User: The target is the SMC-Scp complex subunit ScpB from a Candidatus Woesearchaeota archaeon: MKELKSKIEAVLFCIPEGVDTKKLARVCGIGSAGHVKTALQEMRKEFEESERGVRLMEKEGIWKFAIPDLHVPLVKEAAKPEIEKAILETLAFIAYKKSAKQSEVVKVRSNKAYNHIKHLEDHGFITAKQKGKTRLLSPTKKFYEYFNLREDEDIKVED

The starting design is a 63-residue minibinder: MSEEEMEEFFRNLSEDDESFDRMVAAIAEDEDDDGSEEERRRRARRKLRKLLGMLYLYFNKNQ

This is the structural model for those sequences.
């Protein structure tokens, strides 16, 4: 039981979007999803009683760590640079290609890219045009001005 | 932006190396040159790192 709870905790730490009990059982090497579910229910109670910095939550069979409401402002401020860096990565990919299909951006960046694209559109760094069943994403004039880049220049690689 | 600054920025990216490698692979696949796949990926990686470094630098400057 302690070993199983330790394995579950490690897996959930690495998968912030959450995992169902069947996958947890497979990853933890346990043949019983019911045994994993029992461990998870015990862990949820233990985390609440110990007043840890995170809680264990379940929704529709998916289990994940979550931030208590008390700590949400702290975590948002601390995580701000990482969120901005991930958005910049998505922006860099779009800008490098100069015209990128949204489906390709999502394939490369994962489903998180939908939020990145919305953020970039909302702030005027990219524009989208419908093309068939997908959207084409391109940097705007604001992007080039904000980042002091020229639209007609390739990015030079230093040796 | 110095090479040291670019490497520190790369180490601080929120995505793992696999996501960055997927971006590099996608970029290298679209390039139409006579280099080997390894050479195309290496060139694409350098260009992407430079672009990311530039975006990060100007983003922080303009906050």
């Amino acid at each position: 039981m302690k070993e199983l709870k330790s394995k579950i905790e490690a897996v959930l730490f690495c998968i912030p979007e959450g995992v169902d009990t069947k996958k947890l059982a497979r990853v933890c090497g346990i043949g019983s999803a019911g045994h994993v579910k029992t461990a998870l229910q015990e862990m949820r109670k233990e985390f609440e009683e110990s007043e840890r910095g995170v809680r264990l939550m379940e929704k529709e069979g998916i289990w994940k760590f979550a931030i208590p409401d008390l700590h949400v402002p702290l975590v948002k401020e601390a995580a701000k640079p990482e969120i901005e860096k991930a958005i910049l990565e998505t922006l860099a990919f779009i800008a490098y290609k100069k015209s990128a299909k949204q489906s390709e951006v999502v394939k490369v960046r994962s489903n998180k890219a939908y939020n990145h694209i919305k953020h970039l559109e909302d702030h005027g760094f990219i524009t989208a045009k419908q093309k068939g069943k997908t959207r084409l994403l391109s940097p705007t004039k604001k992007f080039y001005e904000y980042f002091n880049l020229r639209e007609d220049e390739d990015i030079k690689v230093e040796d | 932006m110095s090479e040291e600054e670019m490497e520190e920025f790369f180490r601080n990216l929120s995505e793992d190396d696999e996501s960055f490698d997927r971006m590099v692979a996608a970029i290298a696949e679209d390039e139409d040159d006579d280099g080997s796949e390894e050479e195309r990926r290496r060139r694409a990686r350098r260009k992407l790192r430079k672009l990311l470094g530039m975006l990060y630098l100007y983003f922080n400057k303009n906050q």

Where do they meet?

Model: The binder's second and third helices lie against a mostly helical surface of the target, which includes Leu88, Ala92, Phe93, Tyr96, Val108, Phe143 and Phe147. All structures and binding effects here are computed, and none is measured. Each variant carries a replacement in the binder and is compared with the parent, the best design up to that point.

User: Leu51, in the binder's third helix, rests against the target's Ala92, Tyr96 and Ile155. Evaluate Leu51Ser: better binder, worse binder, or equivalent?

Model: A far worse binder, by prediction. The variant has no reliable bound position. Serine is small and polar, so it probably leaves this hydrophobic patch poorly covered.

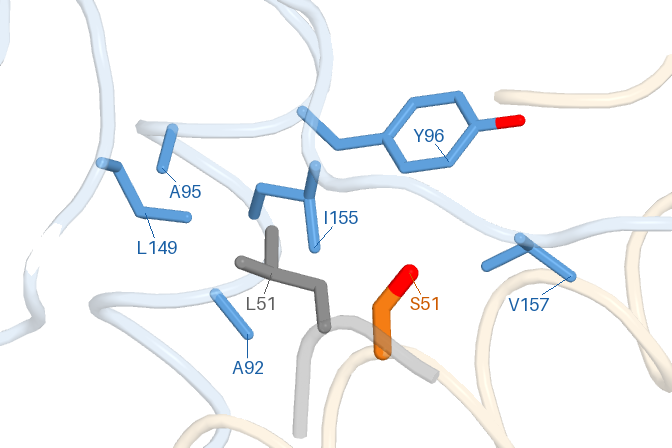
Leu51Ser near the target's Ala92, Tyr96 and Ile155, with the old side chain gray, the new one orange and target residues blue. Throughout, dashed lines are the polar contacts of just the one model drawn; the discussion ignores those that don't recur across predictions.

User: Leu55, a turn further on, touches the target's Leu91, Ala92, Phe143 and Phe147. What would you expect Leu55Met to do to binding?

Model: Probably nothing, so the parent stays. Methionine keeps those contacts and adds the target's Leu88, while the binder's Met54 loses the target's Leu149. A flexible hydrophobic chain seems to fill this space about as well.

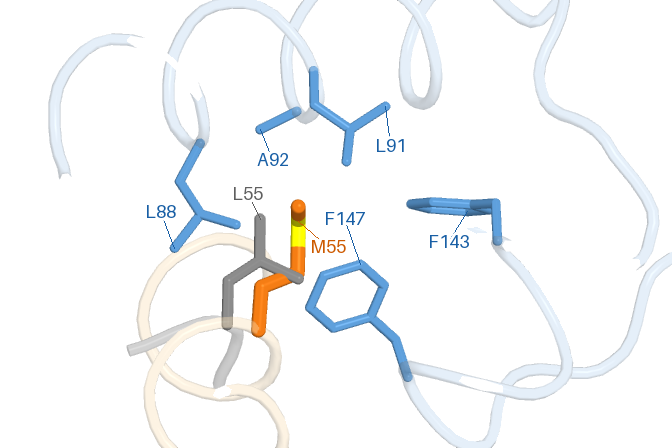
Leu55Met among the target's Leu88, Leu91, Ala92, Phe143 and Phe147.

User: Asp30, in the second helix, forms a salt bridge with the target's Lys97 but sits near its like-charged Glu104. Is the Asp30Glu variant a weaker or stronger partner?

Model: Neither, the prediction suggests. Glutamate retains both the salt bridge and the acidic neighbor, so the extra length probably leaves the balance of charges intact.

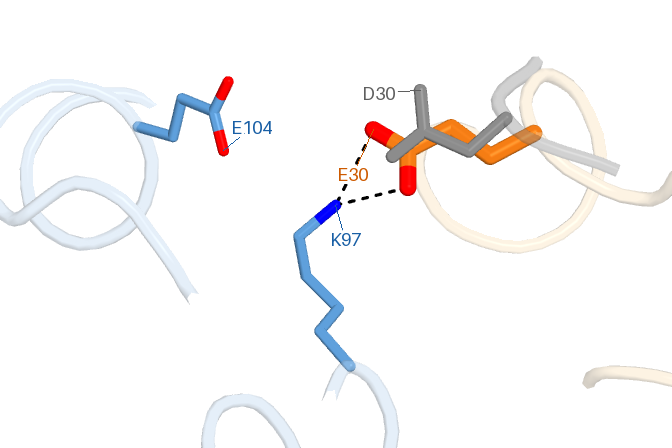
Asp30Glu beside the target's Lys97 and Glu104.

User: Leu48, in the third helix, lies against the target's Ala92. Could Leu48Gln give the binder a tighter hold?

Model: No, a much looser hold is predicted, with no dependable docking arrangement. Alanine's methyl group offers an amide no hydrogen bond, so burying glutamine there is probably costly.

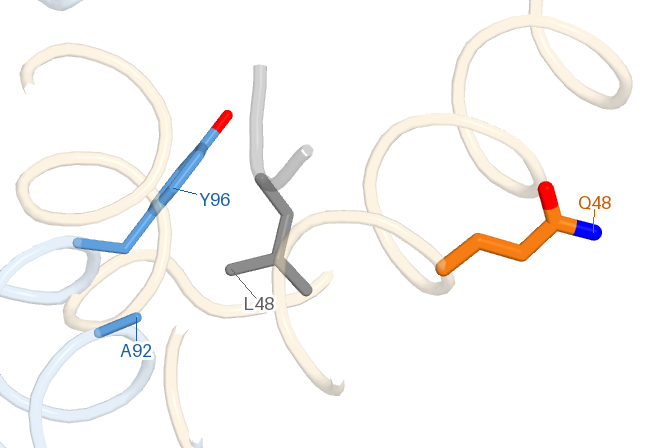
Leu48Gln, overlaid on the parent complex, near the target's Ala92 and Tyr96.

User: Tyr58, late in that helix, touches the target's Phe147 and Asn148 and hydrogen-bonds to the latter. Would you keep the Tyr58Ser variant or drop it?

Model: Either way; predicted binding doesn't shift, and the parent stays. Serine loses the target's Asn148 but still touches Phe147 and hydrogen-bonds to its backbone. The aromatic ring appears dispensable.

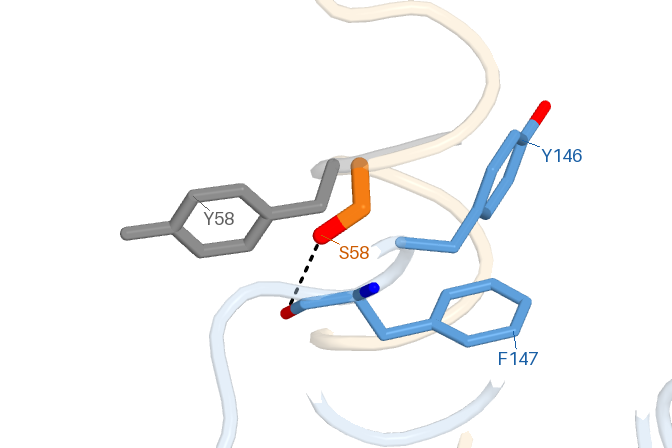
Tyr58Ser beside the target's Tyr146 and Phe147.

User: Lys47, in the third helix, runs along the target's Tyr96 and Val157. Is Lys47Tyr better, worse or equivalent?

Model: A worse binder in the model. Tyrosine keeps both contacts and adds a hydrogen bond to the backbone of the target's Ile155, so its contacts don't explain the decline. Lysine's flexibility or positive charge may suit the target's nearby acidic tail.

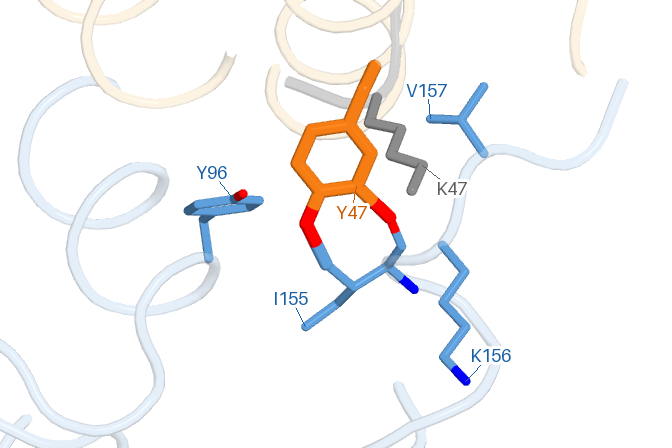
Lys47Tyr with the target's Tyr96, Ile155, Lys156 and Val157.

User: Back to Leu51, against the target's Ala92, Tyr96 and Ile155. What effect would you expect from Leu51Arg?

Model: Probably much weaker binding. The complex cannot be modelled with confidence. Arginine likely forces a bulky charged group into a nonpolar space.

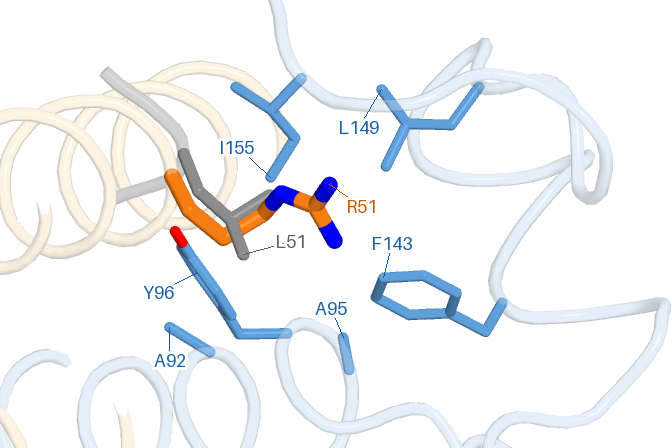
Leu51Arg, overlaid on the parent complex, near the target's Ala92, Tyr96, Phe143 and Ile155.

User: Met23, in the second helix, contacts the target's Glu89, Phe93, Val108 and Arg109. Does Met23Gln make a weaker or stronger partner?

Model: Weaker, it appears from the prediction. Glutamine loses the target's Glu89 and keeps the rest. Although similar in length to methionine, it is polar, and probably a poorer match for the target's Phe93 and Val108.

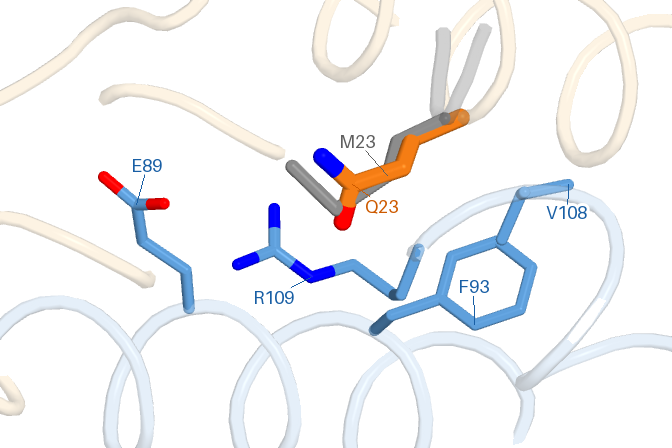
Met23Gln among the target's Glu89, Phe93, Val108 and Arg109.

User: Phe59, near the end of the third helix, meets the target's Glu84, Leu88, Tyr146 and Phe147. Could Phe59Gln tighten the hold?

Model: No, the predicted hold stays similar. Glutamine instead contacts the target's Pro81 and Ile83, hydrogen-bonding to the Ile83 backbone. These new interactions may offset the lost aromatic packing.

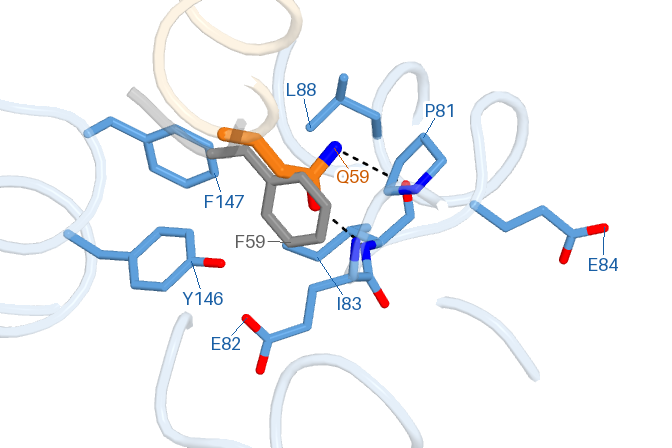
Phe59Gln with the target's Pro81, Ile83, Leu88, Tyr146 and Phe147.

User: Lys50, in the same helix, has no consistent contact with the target. Keep Lys50Glu or drop it?

Model: Either way; computed binding hardly moves, so the parent stays. Glutamate only grazes the target's Lys156, Val157 and Glu158. Such loose contact with mixed charges may explain why reversing the charge matters little.

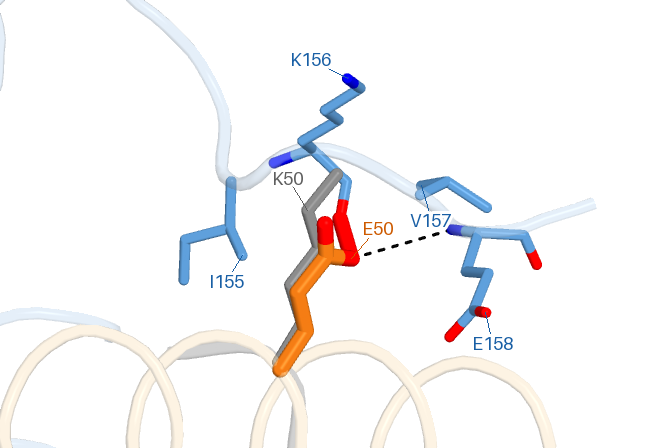
Lys50Glu near the target's Ile155, Lys156, Val157 and Glu158.

User: Tyr58 touches the target's Phe147 and hydrogen-bonds to its Asn148. How does Tyr58Gln compare: better, worse or equivalent?

Model: A better binder, by prediction, and it becomes the parent. Glutamine touches only the target's Phe147. The binder's Ser19 gains a hydrogen bond to the backbone of the target's Val108, but that also appears in variants with no predicted benefit. The contacts don't explain the gain, though glutamine may support the helix better than serine while shedding an unneeded ring.

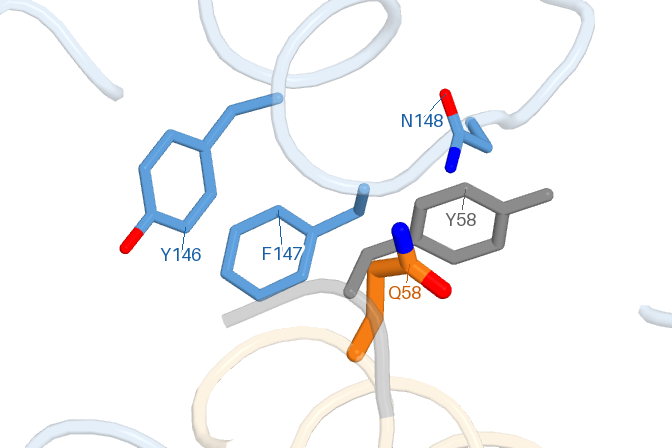
Tyr58Gln beside the target's Tyr146, Phe147 and Asn148.

User: In this parent, Leu52 of the third helix lies against the target's Leu88 and Glu89. What should Leu52Ile do to binding?

Model: Probably strengthen it, and this variant becomes the parent, with Gln58 retained. Isoleucine touches the target's Glu89, while the binder's Tyr56 regains a contact with the target's Leu88 that was lost with Tyr58Gln. Branching closer to the backbone may help neighboring side chains settle.

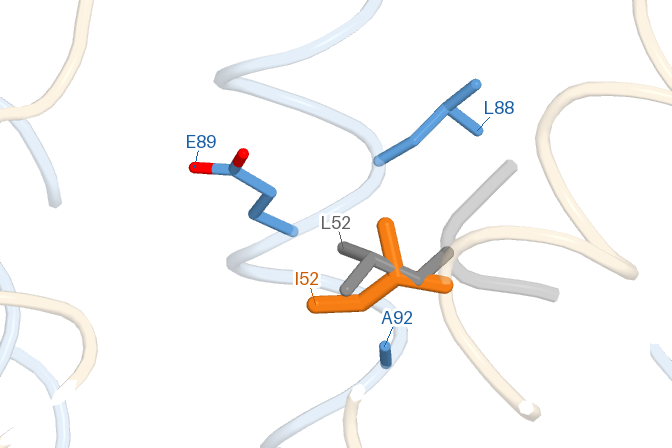
Leu52Ile with the target's Leu88, Glu89 and Ala92.

User: Glu15, in the loop after the first helix, just brushes the target's Glu89. Is the Glu15Ile variant a weaker or stronger partner?

Model: Apparently neither, in the model. Isoleucine skims the target's Glu82, Lys85, Ala86 and Glu89. This largely charged edge probably offers it little hydrophobic surface to bury.

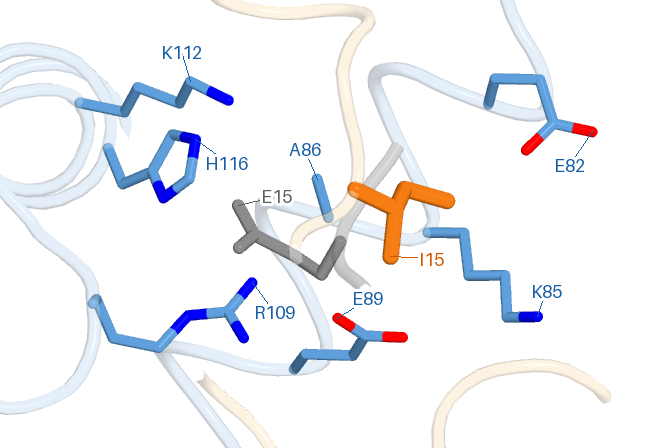
Glu15Ile near the target's Glu82, Lys85, Ala86 and Glu89.

User: Leu51 still meets the target's Ala92, Tyr96 and Ile155. Could Leu51Ala give a tighter hold?

Model: No, a looser hold is expected. Alanine reaches only the target's Ile155, and the binder's Leu48 loses the target's Ala92. The predicted decline is milder than with serine or arginine, suggesting that staying nonpolar helps but a methyl group fills too little space.

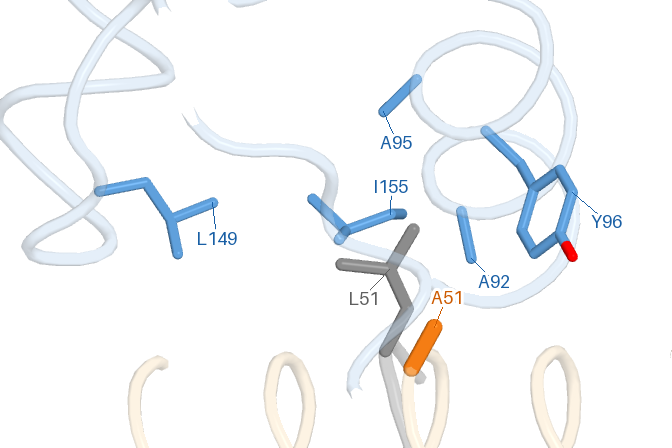
Leu51Ala among the target's Ala92, Tyr96, Leu149 and Ile155.

User: Met6, in the first helix, touches the target's Ile67, outside the main site. Would you keep Met6Leu or drop it?

Model: Either way; predicted binding is about the same, and the parent stays. Leucine makes no lasting contact with the target, so methionine's contact probably contributes little.

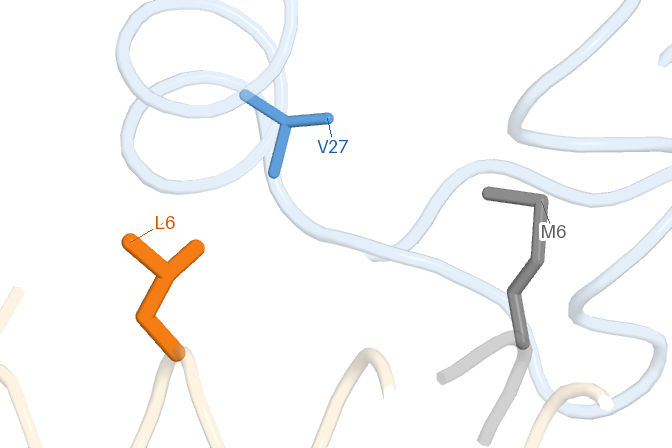
Met6Leu with the target's Val27.

User: Phe10, a turn along, also touches the target's Ile67. Evaluate Phe10Met: better, worse or equivalent?

Model: Equivalent, as computed. Methionine has no persistent partner on the target, again suggesting that the contact with its Ile67 is incidental.

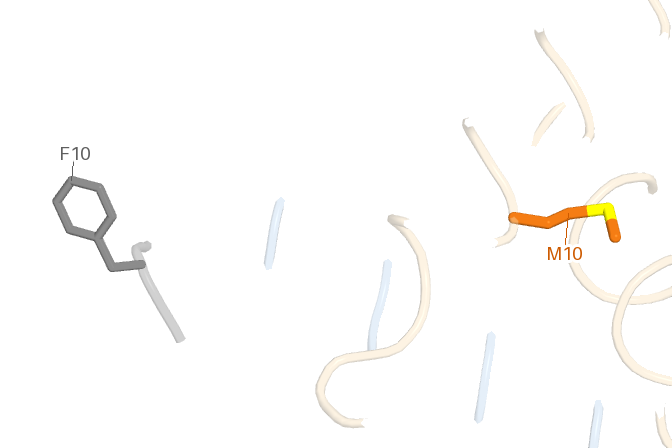
Phe10Met, with no target residue close enough to be drawn.

User: Ile27, in the second helix, sits against the target's Phe93 and Tyr96. What do you expect Ile27Leu to do to binding?

Model: Probably strengthen it, so it joins Ile52 and Gln58 in a new parent. Leucine keeps both aromatic contacts and reaches the target's Lys97. The binder's Lys47 and Lys50 also gain contact with the target's Ile155, and its Leu48 with the target's Tyr96. Leucine's shape may seat both helices more snugly.

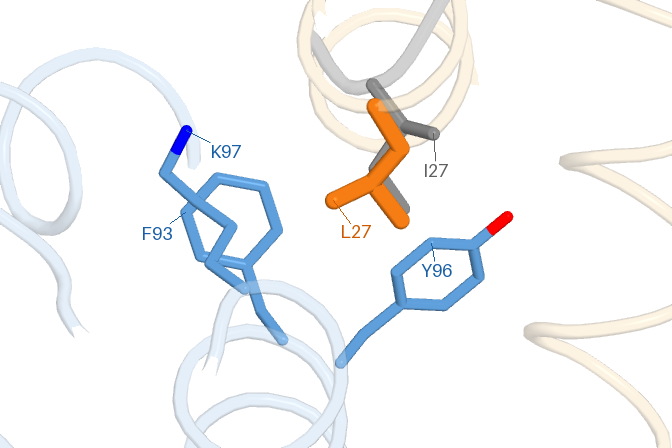
Ile27Leu against the target's Phe93, Tyr96 and Lys97.

User: Leu51 now contacts the target's Ala92 and Tyr96. Is Leu51Glu a weaker or stronger partner?

Model: Far weaker, the prediction indicates. Glutamate keeps both contacts, adds the target's Ile155 and is modelled with a hydrogen bond to the backbone of its Tyr96. Stripping water from a charged group in this nonpolar patch probably costs more than those additions return.

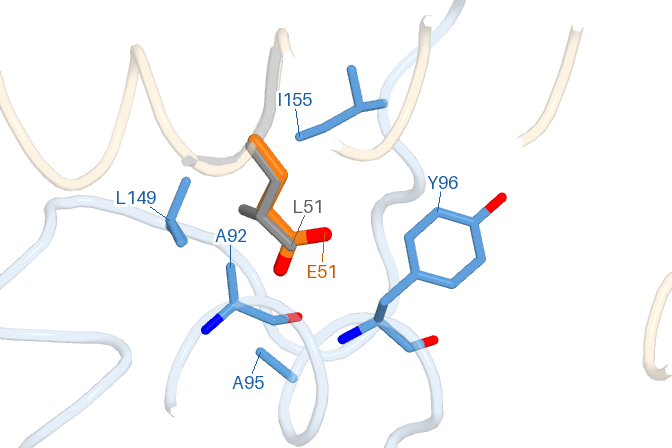
Leu51Glu among the target's Ala92, Ala95, Tyr96 and Ile155.

User: With Leu51 against the target's Ala92 and Tyr96, could Leu51Tyr tighten the hold?

Model: No, the predicted hold is looser, though the decline is smaller than with glutamate. Tyrosine loses the target's Ala92 and touches Ala95, Tyr96, Leu149 and Ile155. Its ring may be too bulky for the space. Together, the variants here suggest a need for both leucine's size and its nonpolar character.

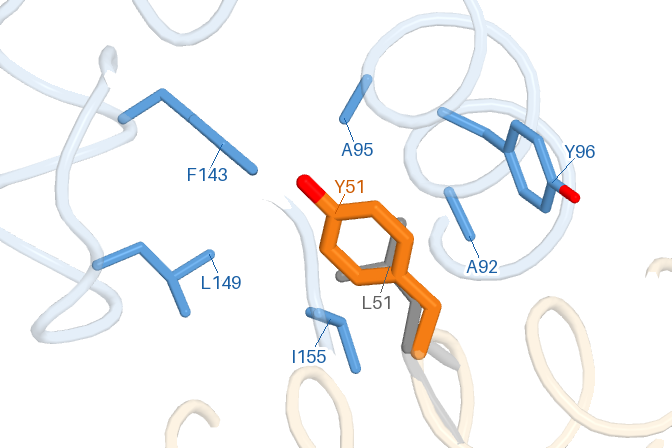
Leu51Tyr among the target's Ala95, Tyr96, Leu149 and Ile155.

User: Which design comes out best overall?

Model: Ile27Leu + Leu52Ile + Tyr58Gln, which has a confidently modelled interface and is predicted to bind far better than the starting design: MSEEEMEEFFRNLSEDDESFDRMVAALAEDEDDDGSEEERRRRARRKLRKLIGMLYLQFNKNQ

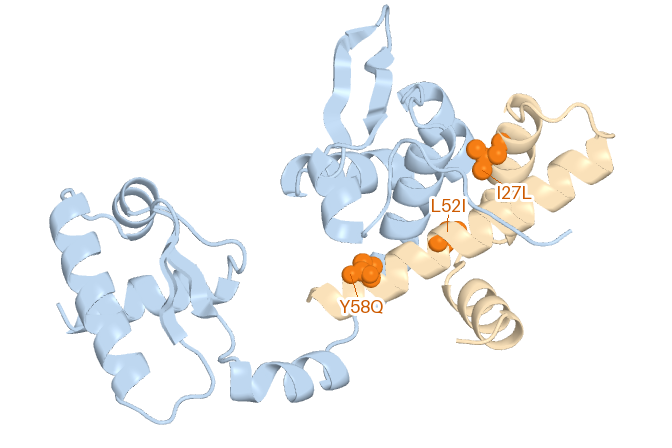
The whole final complex, with the target pale blue, the binder pale orange and the side chains of Ile27Leu + Leu52Ile + Tyr58Gln as orange spheres.

User: What does this target want from a binder?

Model: The predictions favor a closely fitted hydrophobic center. On the binder's third helix, that means leucine at 48 and 51 against the target's Ala92 and Tyr96, isoleucine at 52, and leucine or methionine at 55 toward the target's Phe143 and Phe147. On the second helix, they favor methionine at 23 and leucine at 27, around the target's Phe93.

Nearer the edges, they prefer glutamine at binder position 58 and lysine over tyrosine at 47, and accept either acidic residue at 30, opposite the target's Lys97. The replacements tried at binder positions 6, 10, 15, 50 and 59 make little predicted difference.

The predictions argue against glutamine at binder positions 23 and 48, and against polar, charged, undersized or bulky side chains at 51, even when they add contacts.